Student: An arginine on the target, a bifunctional deaminase-reductase domain protein from Promicromonosporaceae, meets both a loop and a helix of this 68-residue minibinder.

The target sequence: MGTLRYGVMTCSLDGYVADADGSVDFASPSEELHAFVNDLVRDTRVFVMGRRMFETMRVWDTWPTGQSAVEDDFAEIWAGADKVVCSDSLTGVEAPRTTFEPRLTTDRLGEIVAATDGVVEVSGPTTAAEALRAGMVDELLLLVTPEVLGAGLPALPDVARLHLALTDQRAFDDGTVYLRYARR

The starting binder: GDDDDDDDEDEKERRKLLRLIIFANWRIETPDDEMAKKILRFLAKKLKKYEDNEPVRKYLEVIERLLE

The predicted pose of the binder on its target:
């Protein structure tokens, strides 16, 4: 029986992951924060994602080694995890350790979690919102930057009221705060 | 010559932008197609300066396909 996790790496203090113009400049992490996120995701057994994230993230399968230890570390984490890609438009595409699902229902997500010995990460605000509304998310991880955007793309779109318990936290020198919440 | 500081600063900025990519990729999973494209255009603009670097070039190629 696995753990379903949603990680917001990063968002503004007022809960946005991009501003209204599509800028993510506020979210540029330090090398220390990148290394910390690598440690957070190191135990991820399955990443669940959509087409856009898959297409951008698969560059890691051929990432050149030796330029940065933090980059090399993430490339190994990525290579070692299974990927489930929710798309009906990627027919005939093959990628290492990757399964394509035309549609991810909450029942199917539950089956993936039940079959996994470890962490399943839902990636992206839309997929996470479905899992959150269904009461399926066991852990919510937030990296909150000291920025207020006022509008933009919500980190927690259209979710029902949640009851959470704080299980870990850390403040970084740049004013970013890490928060780990478990479902109550 | 004996001043490699410009190369060091450019490499630091490149690494910073690559970290932005890693932290940005998941946020394009939105049903708001126009917002997804705004984010992709923003990333492409920031990374264009470094397109001679192989990982950056590969990533820009993906972004360009997603914007088509």
């Amino acid at each position: 029986m696995g753990t379903l996790r949603y990680g917001v790496m990063t968002c503004s203090l007022d809960g946005y992951v991009a501003d209204a113009d599509g800028s993510v400049d506020f979210a540029s992490p330090s090398e220390e924060l990148h290394a910390f996120v690598n440690d957070l995701v190191r135990d991820t057994r399955v990443f669940v994602m959509g087409r856009r994230m898959f297409e951008t993230m698969r560059v890691w399968d051929t990432w050149p080694t030796g330029q940065s230890a933090v980059e090399d570390d993430f490339a190994e984490i990525w290579a070692g995890a299974d990927k489930v890609v929710c798309s009906d438009s990627l027919t005939g595409v093959e990628a290492p350790r990757t399964t394509f699902e035309p549609r991810l229902t909450t029942d199917r997500l539950g089956e993936i979690v039940a079959a996994t010995d470890g962490v399943v990460e839902v990636s992206g605000p839309t997929t996470a919102a479905e899992a959150l509304r269904a009461g399926m998310v066991d852990e919510l991880l937030l990296l909150v930057t000291p920025e207020v955007l006022g509008a933009g793309l919500p980190a927690l779109p259209d979710v029902a009221r949640l009851h959470l318990a704080l299980t870990d936290q850390r403040a970084f020198d740049d004013g970013t705060v890490y928060l780990r919440y478990a479902r109550r | 010559g004996d001043d490699d500081d410009d190369d060091d600063e450019d490499e630091k900025e490149r690494r910073k932008l690559l970290r932005l990519i890693i932290f940005a990729n998941w946020r394009i999973e939105t049903p708001d197609d126009e917002m997804a494209k705004k984010i992709l255009r923003f990333l492409a603009k920031k990374l264009k300066k470094y397109e001679d670097n192989e990982p950056v070039r590969k990533y820009l190629e993906v972004i360009e396909r997603l914007l088509e």

How do they fit together?

Tutor: That arginine is target Arg52. The binder's first helix lays Phe23 and Trp26 into the site, the following loop runs past Arg52, and the second and third helices make flanking contacts. All structures and outcomes here are computed rather than measured, so experiments might show different effects on binding. The starting binder is our baseline until a variant improves on it.

Student: What does K58R do in the binder's third helix?

Tutor: Lys58 only grazes target Thr62. The mutation is predicted to be neutral, so the baseline stays. Arg58 hydrogen-bonds to the side chain and backbone of Thr62, but those bonds apparently add little.

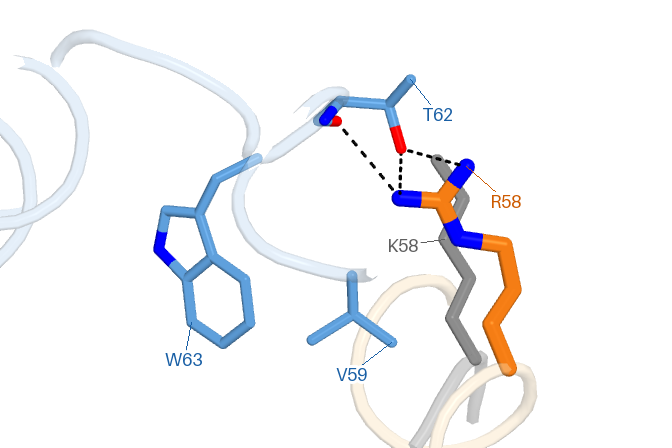
K58R near target Val59, Thr62 and Trp63, with the old side chain gray, the new one orange and target residues blue. Dashes in these pictures mark polar contacts in a single prediction; the text counts only contacts that most of the models share.

Student: And E29M/P55V?

Tutor: In the binder's loop, Glu29 hydrogen-bonds to the backbone of target Arg52 and Met53, while Pro55, in the third helix, rests against target Trp63 and Pro64. The calculation disfavors this pair. Val55 keeps the proline's partners, whereas Met29 lies against target Met49, Met53, Ser123 and Thr127 without those hydrogen bonds. Their loss is a likely cause, although the two mutations are not separated.

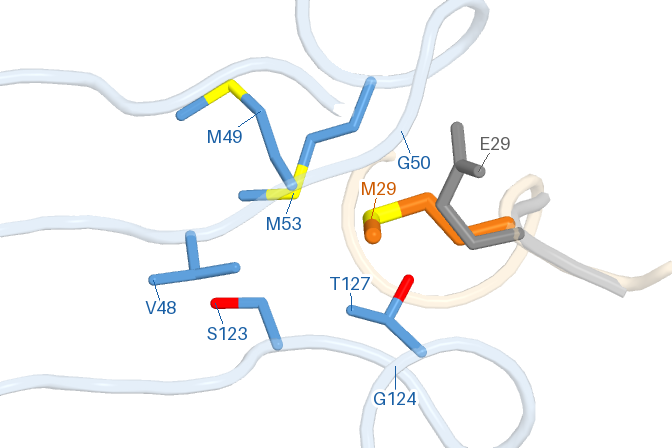
E29M among target Met49, Gly50, Met53, Ser123 and Thr127.

Student: How about R27V/E29D?

Tutor: Arg27, ending the first helix, hydrogen-bonds to the backbone of target Met9, Thr10 and Val17, and Glu29 has the bonds just described. The modelled interface improves, and this variant becomes the baseline. Val27 touches target Val17, and Asp29 hydrogen-bonds to the backbone of target Gly50, Arg52 and Met53. Binder Trp26 also gains a hydrogen bond to target Glu121. The shorter acid may fit this stretch of backbone better, but neither mutation can be credited alone.

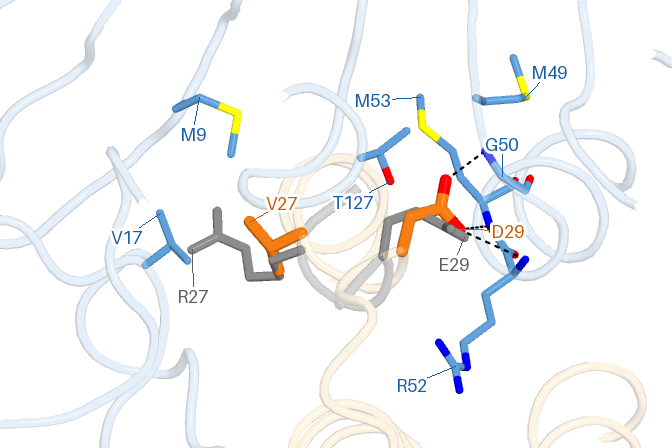
R27V/E29D with target Met9, Val17, Gly50, Arg52 and Met53.

Student: What happens with D33K in the second helix?

Tutor: Asp33 forms a salt bridge with target Arg52. Reversing its charge is predicted to be deleterious, so the aspartate stays. Lys33 finds no lasting partner on the target, and the cost probably comes from giving up the attraction to that arginine.

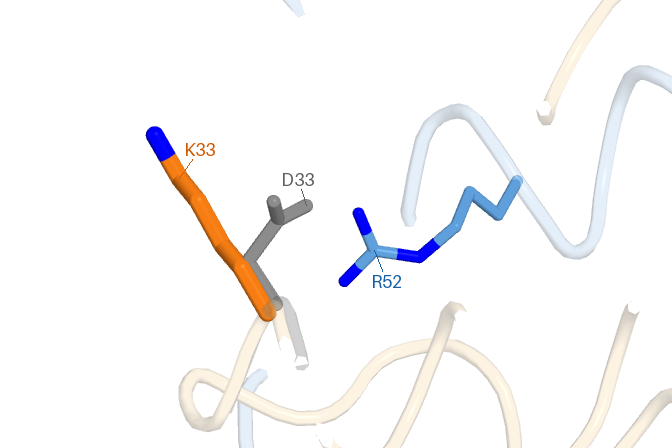
D33K beside target Arg52.

Student: What about D29L?

Tutor: Asp29 holds the target backbone at Gly50, Arg52 and Met53. With leucine, the design is predicted to bind far more weakly. Leu29 makes only glancing contacts, and neighboring binder Ile28 loses its backbone hydrogen bond to target Arg52. Leucine is branched much like aspartate, but its side chain cannot accept hydrogen bonds, which suggests that shape alone does not satisfy this spot.

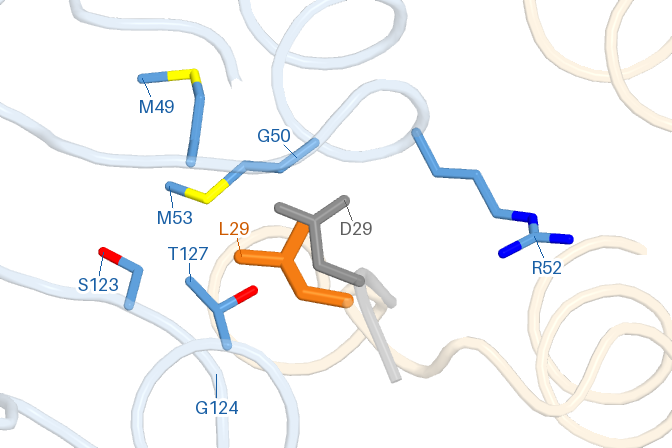
D29L with target Gly50, Arg52, Met53 and Gly124.

Student: And R15K, in the first helix?

Tutor: Arg15 brushes target Glu71 in this baseline. The variant is equivalent by the score and is not kept. Lys15 lightly touches target Gln67 instead. Trading one marginal contact for another, with the charge preserved, plausibly changes little.

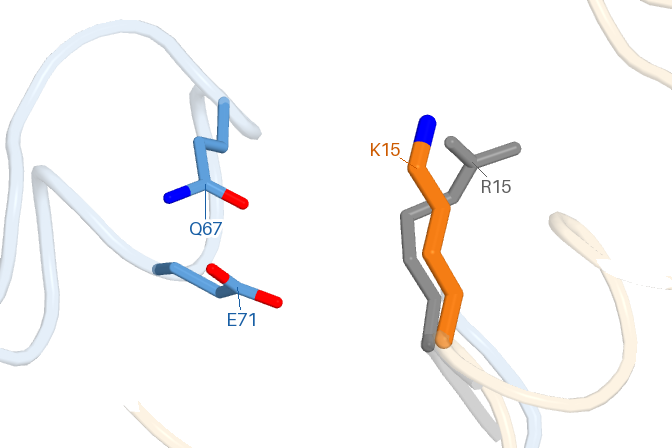
R15K near target Gln67 and Glu71.

Student: How does K38R fare?

Tutor: Lys38, in the second helix, hydrogen-bonds to the backbone of target Ala20 and leans on Asp21. The calculation favors neither residue, so lysine remains. Arg38 reproduces the same contacts, suggesting that either long, positive side chain can serve.

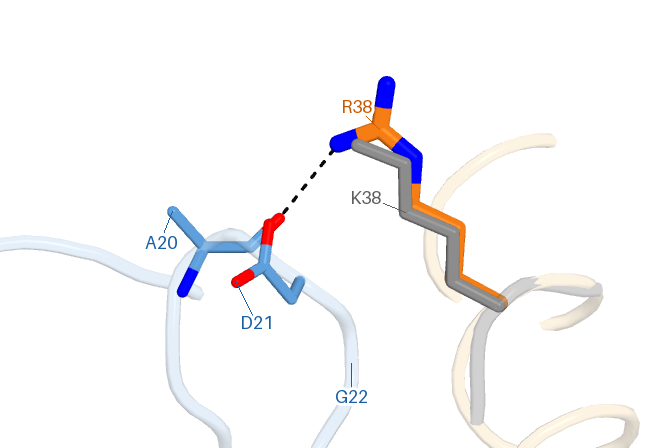
K38R alongside target Ala20, Asp21 and Gly22.

Student: What comes of D29N/Y59T?

Tutor: Asp29 makes its bonds to the target backbone, while Tyr59, in the third helix, contacts target Thr56, Val59 and Trp63 and hydrogen-bonds to Trp60. The modelled interface deteriorates. Asn29 bonds to the backbone of target Gly50 and Ser123, but no longer to Arg52 or Met53, and the small Thr59 scarcely reaches the target. Losing the charge, the aromatic ring or both could be responsible.

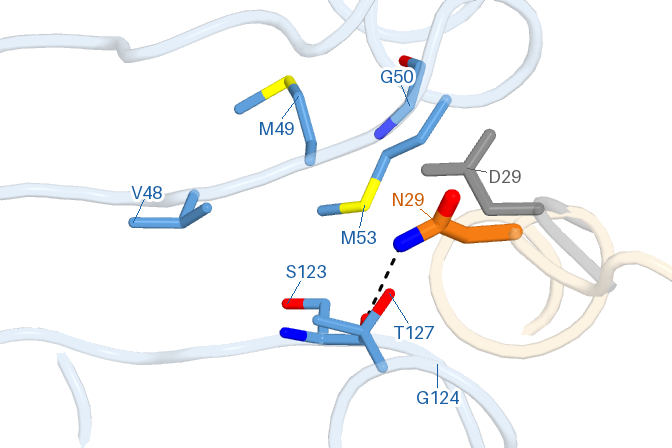
D29N among target Gly50, Met53, Ser123 and Gly124.

Student: And N25A/I28L?

Tutor: Asn25, in the first helix, hydrogen-bonds to target Thr56 and touches Met57. Ile28, in the loop, lies against target Arg52, Met53 and Thr56. Together the mutations are predicted to be neutral, and they are not carried forward. Ala25 still touches Thr56 and Met57, while Leu28 keeps only Arg52, including the backbone hydrogen bond. Binder Asp29 gives up its bonds to target Gly50 and Arg52 but reaches the backbone of Thr127, which may compensate.

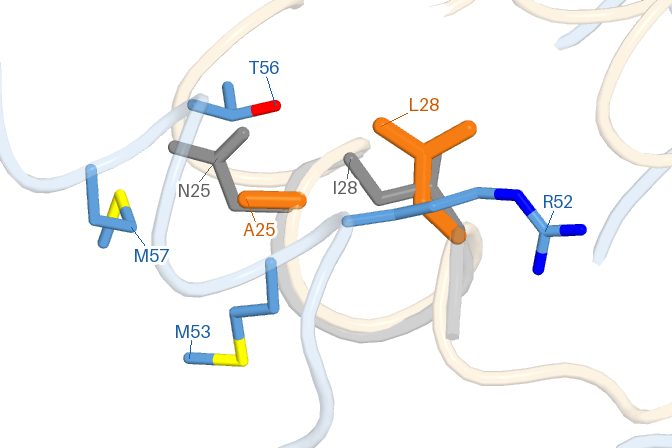
N25A/I28L with target Arg52, Met53, Thr56 and Met57.

Student: What does K58R do on the present baseline?

Tutor: Here Lys58 already hydrogen-bonds to target Thr62. The modelled interface again holds level, and lysine stays. Arg58 adds a bond to that threonine's backbone, perhaps worth little because water competes for the same groups.

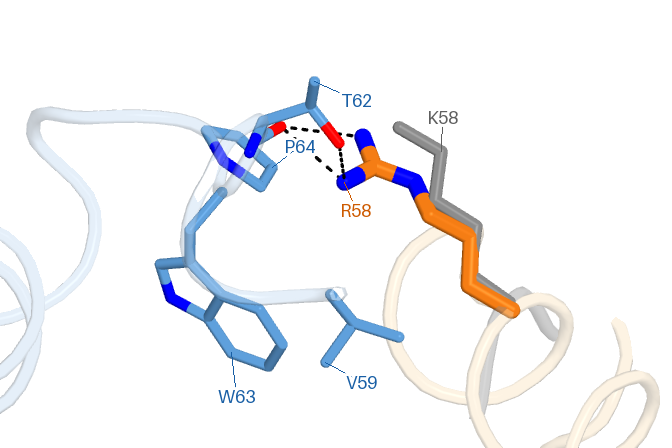
K58R near target Val59, Thr62, Trp63 and Pro64.

Student: How about L66R, further along that helix?

Tutor: Leu66 sits against target Arg52 and Glu55. The mutation is strongly disfavored by the calculation. Arg66 forms a salt bridge with Glu55, but it also comes close to target Arg51 and Arg52, and binder Arg65 loses its own bridge to Glu55. The variant seems merely to swap one ion pair for another while adding repulsion.

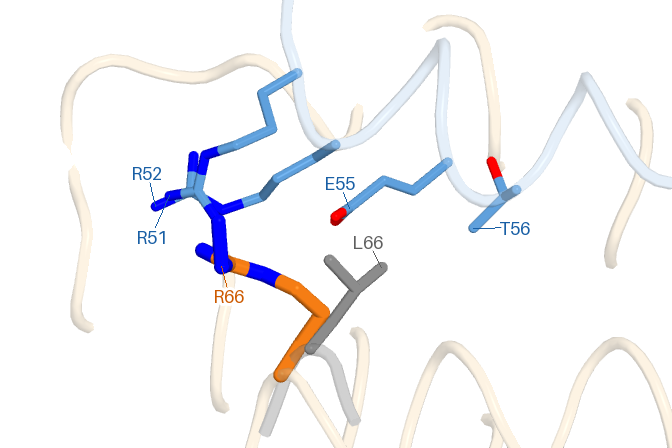
L66R with target Arg51, Arg52, Glu55 and Thr56.

Student: What happens with T30K/A36E?

Tutor: Thr30, in the loop, touches target Leu153 and hydrogen-bonds through its backbone to Arg52. Ala36, in the second helix, also rests on that arginine. This variant is far inferior by the score. Lys30 has no stable contact, Glu36 only skims target Arg52 and Thr126, and hydrogen bonds disappear between binder Ile28 and target Arg52 and between binder Trp26 and target Glu121. The larger, charged side chains may unseat the loop, though their shares of the effect are unknown.

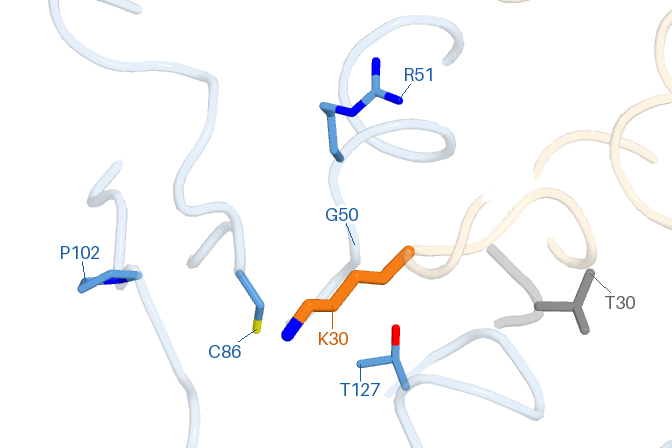
T30K, with the old binder laid onto the new pose, near target Gly50, Arg51 and Thr127.

Student: And F23H/V27M, both in the first helix?

Tutor: Phe23 nestles among target Pro29, Leu33, His34 and Val37, and Val27 touches target Val17. The pair is predicted to be deleterious. His23 moves to target Thr10, Val24 and Ala27 and hydrogen-bonds to the backbone of Val17, while Met27 contacts target Met9 and Val17. Vacating the phenylalanine's largely hydrophobic patch is a plausible cause, but the methionine may contribute.

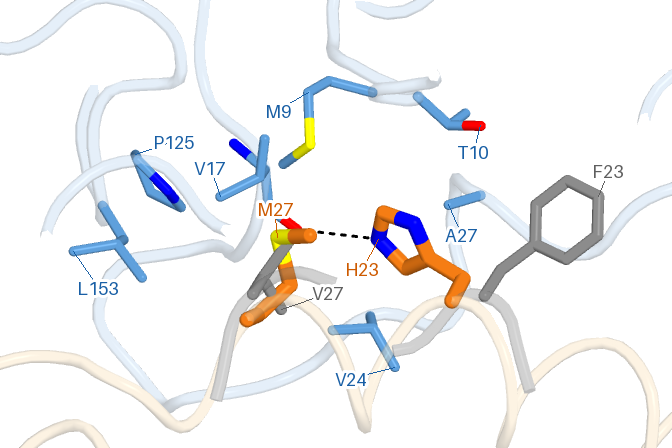
F23H/V27M with target Met9, Thr10, Val17, Val24 and Ala27.

Student: What about P55Q?

Tutor: Pro55 lies against target Trp63 and Pro64. Glutamine is predicted to be beneficial, and it joins R27V/E29D in the baseline. Gln55 touches the same residues, so the contacts do not explain the gain. Replacing a rigid proline might let the third helix settle differently, but that is conjecture.

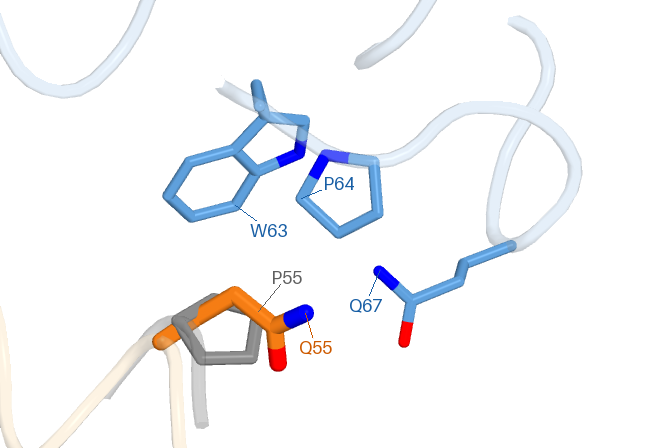
P55Q beside target Trp63, Pro64 and Gln67.

Student: How does L18I/I22M fare?

Tutor: In the first helix, Leu18 contacts target Trp63, and Ile22 contacts target Trp60 and Phe74. Predicted binding is about the same, leaving the baseline unchanged. Those contacts persist, with Ile18 also reaching target Trp60 and Met22 reaching target His34. This aromatic surface appears to tolerate differently shaped hydrophobic partners.

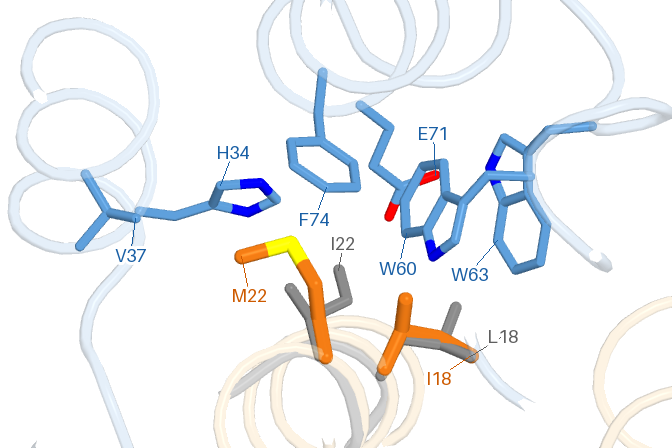
L18I/I22M with target His34, Trp60, Trp63 and Phe74.

Student: And V27E?

Tutor: Val27 rests against target Val17. The variant is predicted to bind more weakly and is set aside. Glu27 still touches Val17, but binder Trp26 loses its hydrogen bonds to target Glu121 and the backbone of Gly7. A carboxylate probably suits these mostly nonpolar surroundings poorly and disturbs the adjacent tryptophan.

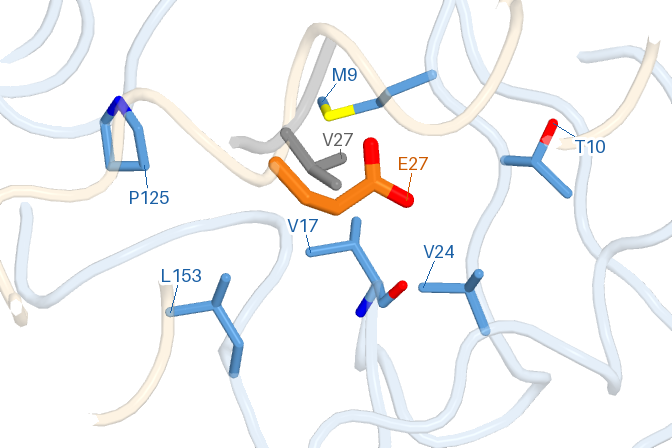
V27E among target Met9, Val17, Val24, Pro125 and Leu153.

Student: Which design is best overall?

Tutor: The one carrying R27V/E29D/P55Q. It is far superior to the starting binder by the score, and its interface is predicted with confidence.

Its sequence: GDDDDDDDEDEKERRKLLRLIIFANWVIDTPDDEMAKKILRFLAKKLKKYEDNEQVRKYLEVIERLLE

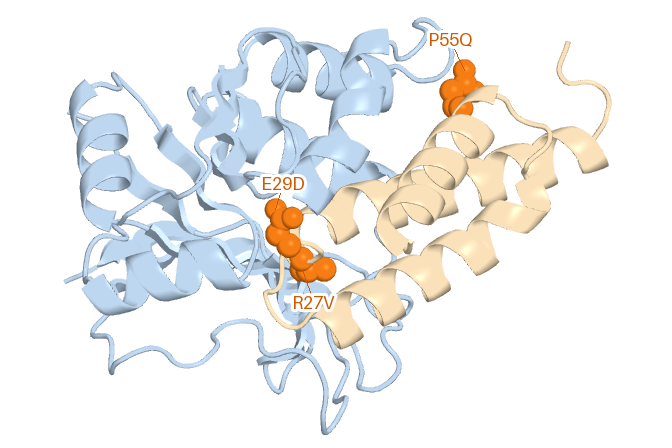
The final complex, with the target pale blue, the binder pale orange and the R27V/E29D/P55Q side chains as orange spheres.

Student: So what does this target want from a binder?

Tutor: The predictions favor a loop fitted closely around target Arg52. Binder position 29 does best with an acid that accepts hydrogen bonds from the target backbone, aspartate in the best design. The backbones of binder Ile28 and Thr30 bond to Arg52, and Asp33 supplies the opposite charge.

In the binder's first helix, they favor hydrophobic side chains at 18 and 22, phenylalanine at 23 and valine at 27, though the evidence for 23 comes from a paired change. Trp26 makes extensive contacts but is never varied. In the third helix, they favor glutamine over proline at 55, with Tyr59 and Leu66 retained. Lysine and arginine look interchangeable at binder positions 15, 38 and 58.

The calculation argues against a hydrophobic residue at 29, an acid at 27, and positive charge at 33 or 66, near the target's arginines. It also disfavors placing long, charged side chains at 30 and 36 together.